# Minibinder mutations against UPF0215 protein AM325_06670

The target is UPF0215 protein AM325_06670, from the Asgard group.

Target sequence: MSSIYRLDSTTPADATIGWKRGVRVLGVSESFVKNDMRSIMVGVVMRGDLRIDGFSVCTPTIGGSDSTDELVLMFNRLNRKDIRAWMLGGSVVSWFNIVDISELYQHTGTPVICISYHPSEGIEKYLKEYFPNDWKIRLDLLERIGERKPVHLQTGHTLYLSVAGIGHSRAKNLLDKLTIDGRVPEPVRVARTIAAGLHRDFIRTIQSNHE

Starting binder: VMQEALEDFKKLLREYAKKKGVPLDDEEELELGAMDLLNIGPFNNVSFEDVEKDPELKKWVEFIMDPYLAMYQKSQ

Every structure and binding effect described here is predicted by computation, and none is measured.

Design 1. E28D+G41R+F63I greatly underperforms the starting binder, our first baseline, in silico. Beforehand, binder E28 rests on target V184, the G41 backbone hydrogen-bonds to target K34, and F63 lies against target Y126. The variant has no reliable pose, so we cannot divide the blame.

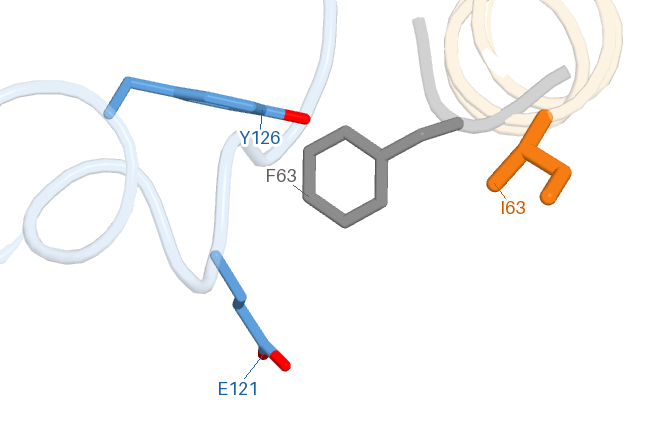
F63I overlaid on the baseline pose near target E121 and Y126, with the old side chain gray, the new one orange and target residues blue. These views use one predicted model apiece and draw its polar contacts as dashes; the discussion ignores those that don't recur across predictions.

Design 2. With L38K+N39I+I40V, predicted affinity decreases sharply. These positions end binder helix 2, where L38 and N39 cover target F32 and I40 meets target Y126. The new contacts are uncertain, but putting charged lysine against an aromatic surface may contribute.

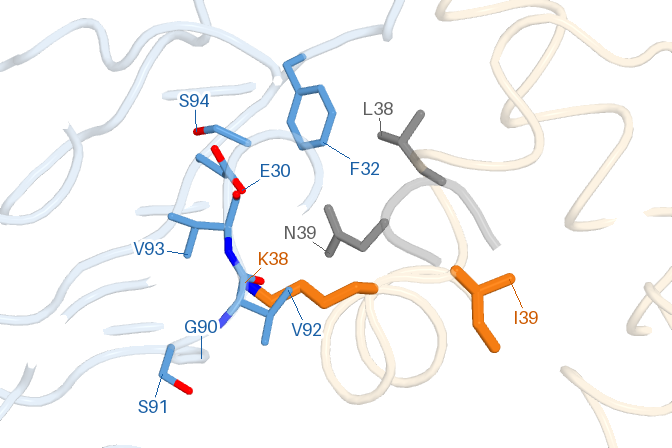
L38K+N39I on the baseline pose, near target E30, F32 and V92.

Design 3. M35E+F43P+N44G outperforms the baseline in silico. Binder M35 only grazes the target, whereas E35 forms a salt bridge with target R192. In the following loop, P43 trades a backbone hydrogen bond to target K34 for packing against W95 and Y130, while G44 gives up a bond to target N35. Binder N39 also gains contacts with target V92, V93 and S94. No mutation is isolated, and all three carry forward.

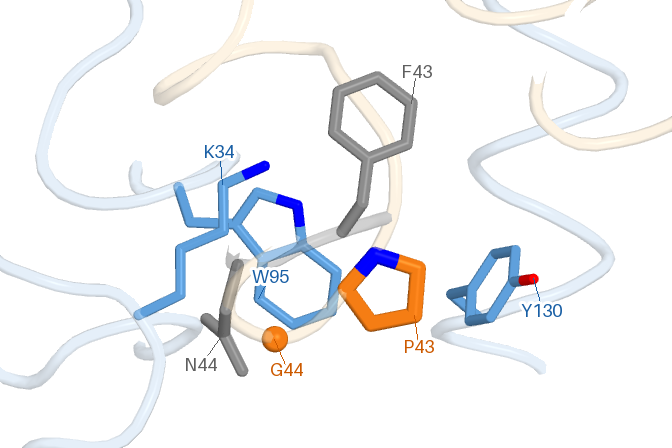
F43P+N44G near target K34, W95 and Y130, with the old binder laid onto the new pose.

Design 4. M2L+L32M+W60L brings a large decrease in predicted affinity. In the baseline, binder M2 touches target V33 and H199, L32 touches Y117 and V184, and W60 spans F96, Y126 and Y130. No dependable pose emerges; perhaps leucine is too small for that last, aromatic cluster.

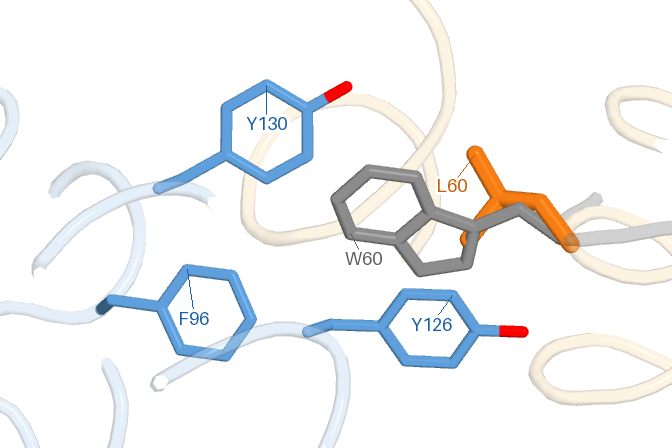
W60L on the baseline pose, beside target F96, Y126 and Y130.

Design 5. I40H underperforms in silico. Binder residue 40 keeps target V92 and F96 but exchanges H118 for I123, and binder W60 loses target F96 and Y130. A polar ring seems to suit this hydrophobic site less well.

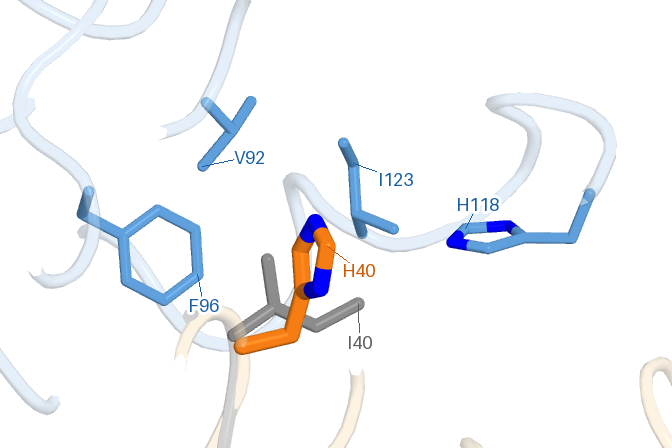
I40H among target V92, F96, H118 and I123.

Design 6. I40L leaves predicted affinity about the same. Of isoleucine's three target partners, leucine keeps only F96, while binder P42 gains target Y130. Set beside histidine, this suggests that hydrophobic character matters more than exact contacts. The baseline retains I40.

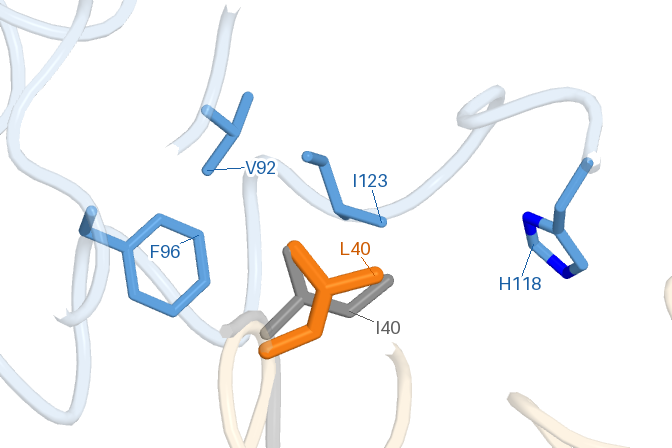
I40L among target V92, F96, H118 and I123.

Design 7. E29D underperforms by a wide margin in silico. This helix 2 residue keeps its salt bridge to target R183 but stops packing against it, and binder N39 and W60 lose contacts with target F96. Charge alone appears insufficient: glutamate's extra methylene may let the helix sit more favorably.

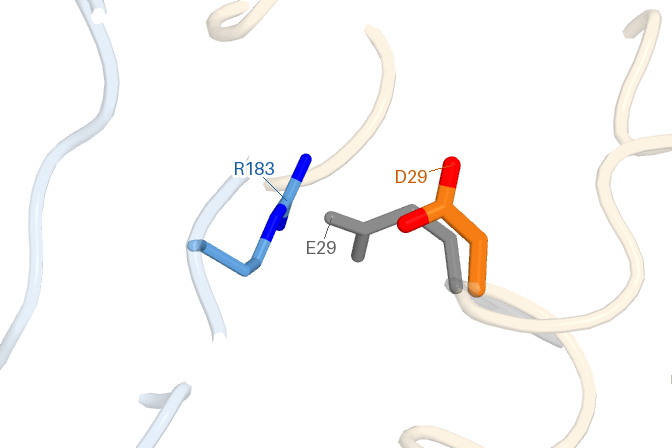
E29D beside target R183.

Design 8. Predicted affinity decreases steeply with I40V+P42D+S75V. In the baseline, binder I40 nestles among target V92, F96 and H118, the P42 backbone bonds to target K34, and S75 touches target H157. The variant cannot be placed reliably, though losing proline might loosen the loop.

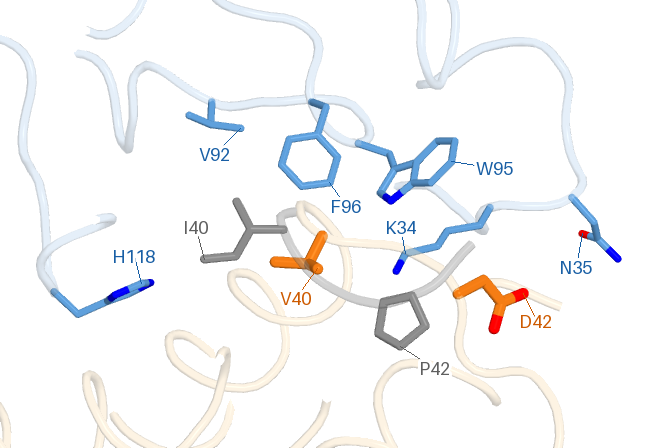
I40V+P42D on the baseline pose, near target K34, V92, F96 and H118.

Design 9. L38I+N39D strongly underperforms in silico. Binder L38 normally lies against target F32 and K34, while N39 hydrogen-bonds to the target backbone at V92 and S94. Aspartate lacks asparagine's side-chain hydrogen-bond donor, a plausible cost, although no trustworthy pose confirms it.

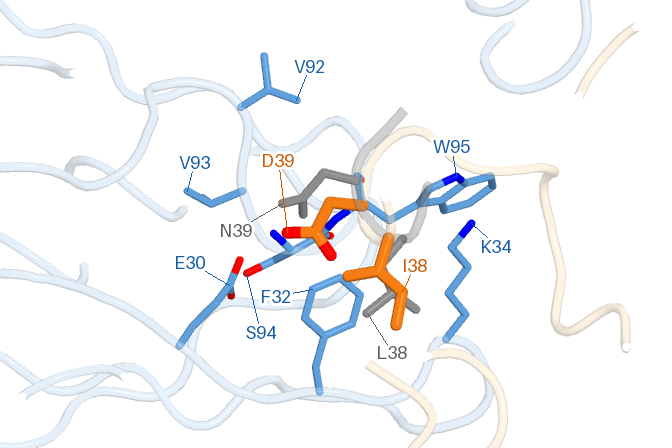
L38I+N39D on the baseline pose, near target F32, K34, V92 and S94.

Design 10. For L37Q+N39E+F63Y, predicted affinity decreases greatly. The baseline bonds the L37 backbone to target K34 and sets F63 against target G122, I123 and Y126. The new pose is unresolved. An acid again replaces binder N39 and may clash with the target's backbone oxygens, but the other mutations could matter too.

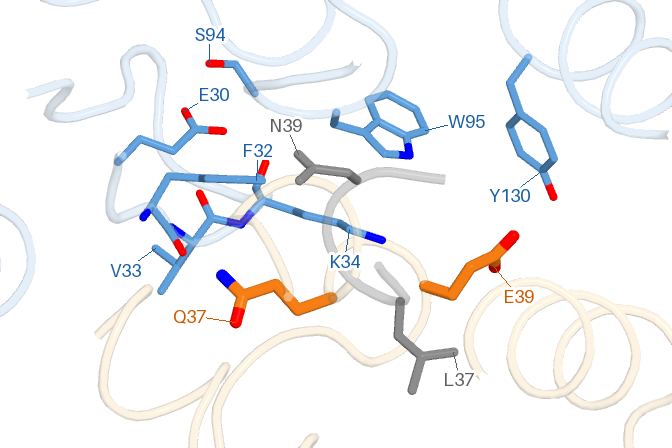
L37Q+N39E on the baseline pose, near target E30, F32, K34 and S94.

Design 11. With F9Y+L32I, predicted affinity increases. Binder I32 keeps leucine's contacts with target Y117 and V184 and adds R183, while Y9 in helix 1 just brushes target K34. Isoleucine's branching may fit better, but we cannot separate the two mutations. Both join the baseline.

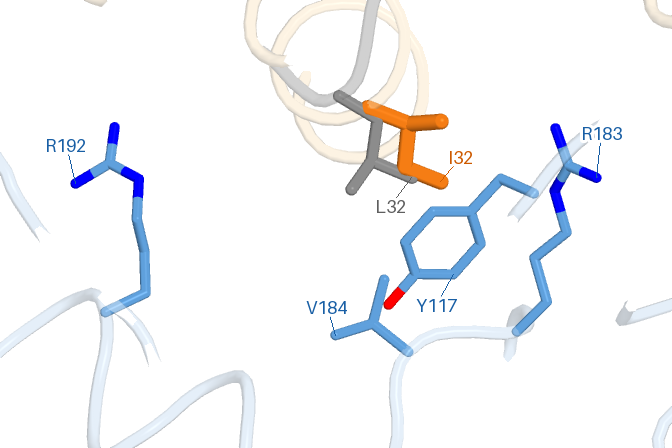
L32I among target Y117, R183, V184 and R192.

Design 12. I32L+W60A underperforms heavily in silico and yields no credible pose. Earlier baselines accommodate binder L32 against target Y117 and V184, so suspicion falls mainly on W60A, which removes the rings that cover target F96, Y126 and Y130.

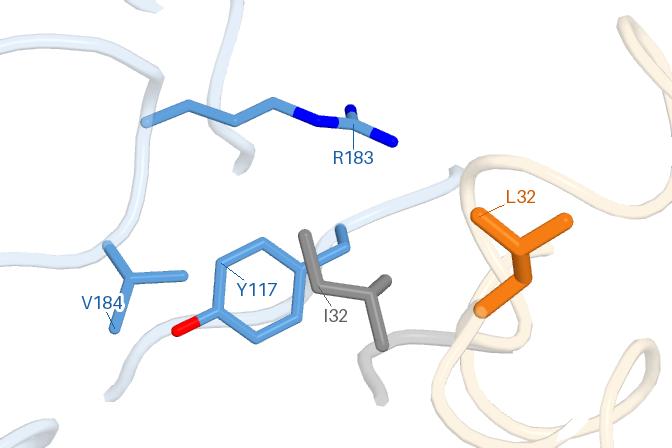
I32L on the baseline pose, beside target Y117, R183 and V184.

Design 13. N39R roughly matches the baseline in silico. Arginine loses the hydrogen bonds to target V92 and S94 but finds the G89 backbone, and the main-chain bond to target F96 survives. Its ability to donate hydrogen bonds may explain the tolerance. We keep N39.

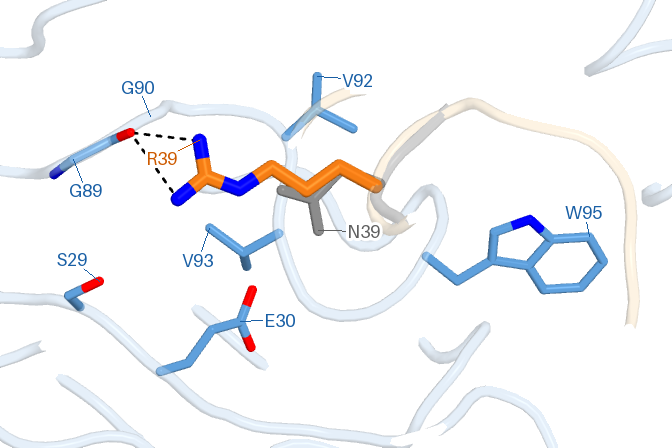
N39R near target E30, G89, V92 and W95.

Design 14. A5G+I32K+P43K sharply decreases predicted affinity. The binder adopts a different pose: residue 5 leaves target V33, residue 32 loses steady contact, and residue 43 swaps target W95 and Y130 for a backbone bond to F32. Lysines probably make poor substitutes for that nonpolar packing.

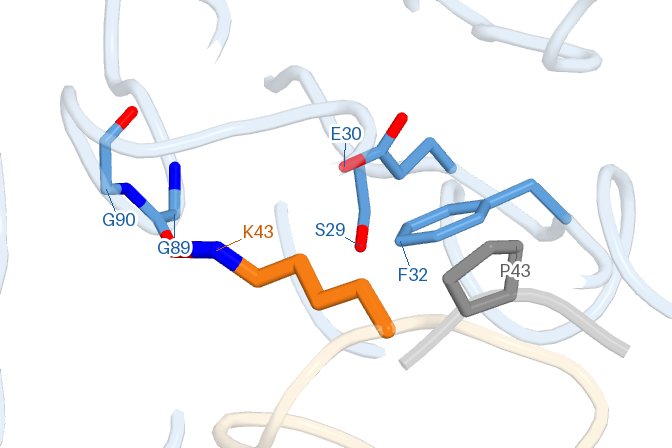
P43K near target E30, F32 and G89, with the old binder laid onto the new pose.

Design 15. M2L greatly underperforms in silico, leaving no reliable pose. This helix 1 methionine has no stable target contact in the current baseline, so the contacts do not explain the result.

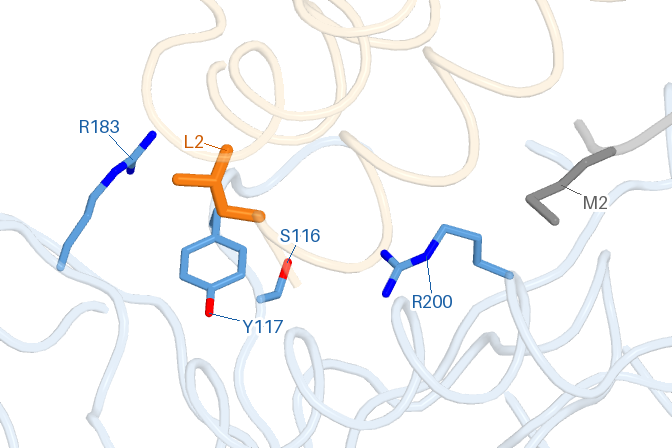
M2L on the baseline pose, with target S116, Y117, R183 and R200.

Design 16. G41Y causes a large decrease in predicted affinity. The backbone of binder G41 hydrogen-bonds to target K34 and W95. The variant's placement is uncertain, but tyrosine may crowd the loop or resist a conformation that glycine adopts easily.

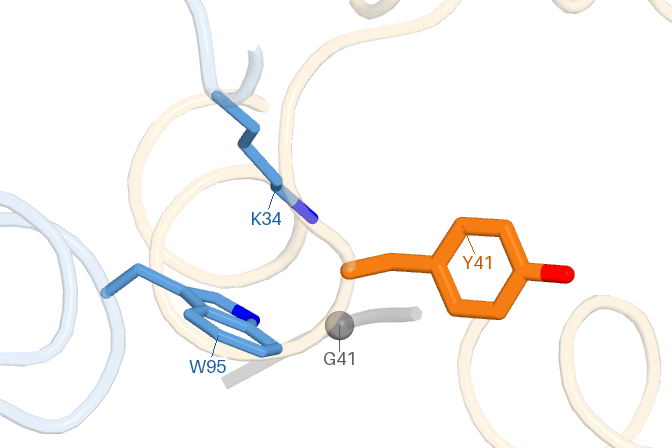
G41Y on the baseline pose, beside target K34 and W95.

Design 17. After D36L+L38Y, predicted affinity is essentially unchanged. Binder L36 replaces a hydrogen bond to target H118 with packing on H118 and E121, and Y38 adds bonds to the target backbone at F32 and K34. Binder L37 and N39 lose bonds to target K34 and V92, respectively, so gains and losses may cancel. Neither mutation is kept.

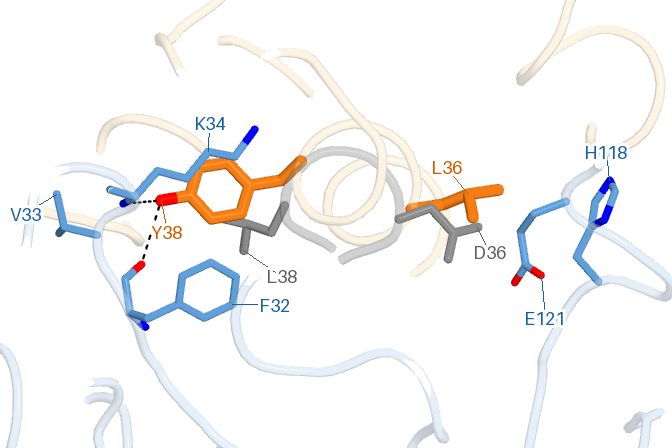
D36L+L38Y near target F32, K34, H118 and E121.

Design 18. P67S outperforms the baseline in silico and is kept. Proline has no steady target contact, and serine only skims target P119. Elsewhere, binder E29 gains packing on target R183, and N39 and S75 gain bonds to the target backbone at W95 and T158, although F63 leaves target Y126. The benefit may be indirect, since removing proline can regularize helix 4.

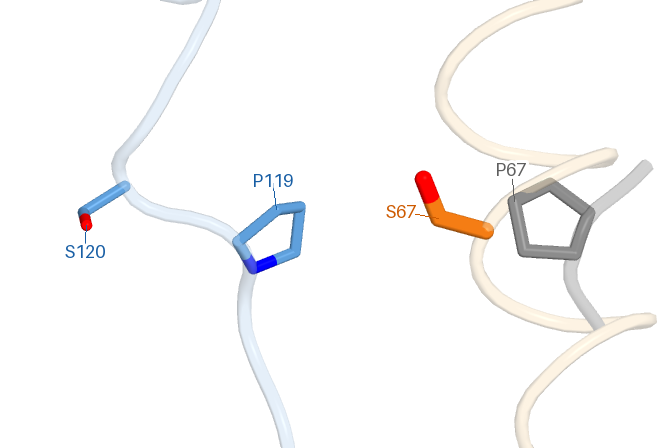
P67S beside target P119 and S120.

The best design overall is design 18, which carries F9Y+L32I+M35E+F43P+N44G+P67S and far outperforms the start in silico, with a confidently predicted interface.

Final binder: VMQEALEDYKKLLREYAKKKGVPLDDEEELEIGAEDLLNIGPPGNVSFEDVEKDPELKKWVEFIMDSYLAMYQKSQ

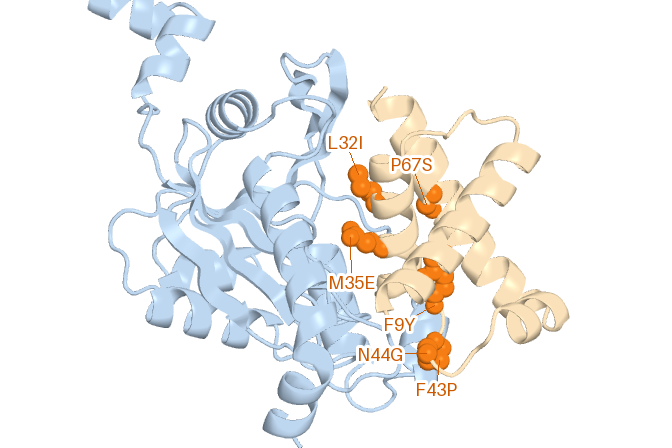
The final complex, with the target pale blue, the binder pale orange and side chains that differ from the start as orange spheres.

So what does this target want? The predictions favor an interface carried by binder helix 2, the following loop and helix 4. Along helix 2, glutamates at 28, 29 and 35 pair with target R189, R183 and R192, respectively, and a branched hydrophobe at 32 covers target V184. Position 39 suits a hydrogen-bond donor facing the target backbone, and position 40 suits isoleucine or leucine against target F96.

In the loop, the predictions favor G41 and P43 beside target W95, with nearby backbone bonds to target K34 and N35. In helix 4, they favor W60 across target F96, Y126 and Y130, and serine over proline at 67.

They argue against aspartate at 29, histidine at 40, tyrosine at 41 and leucine at 2. Acids at 39, lysines at 32 or 43, and smaller side chains at 60 also look unfavorable, although that evidence comes only from combined mutations.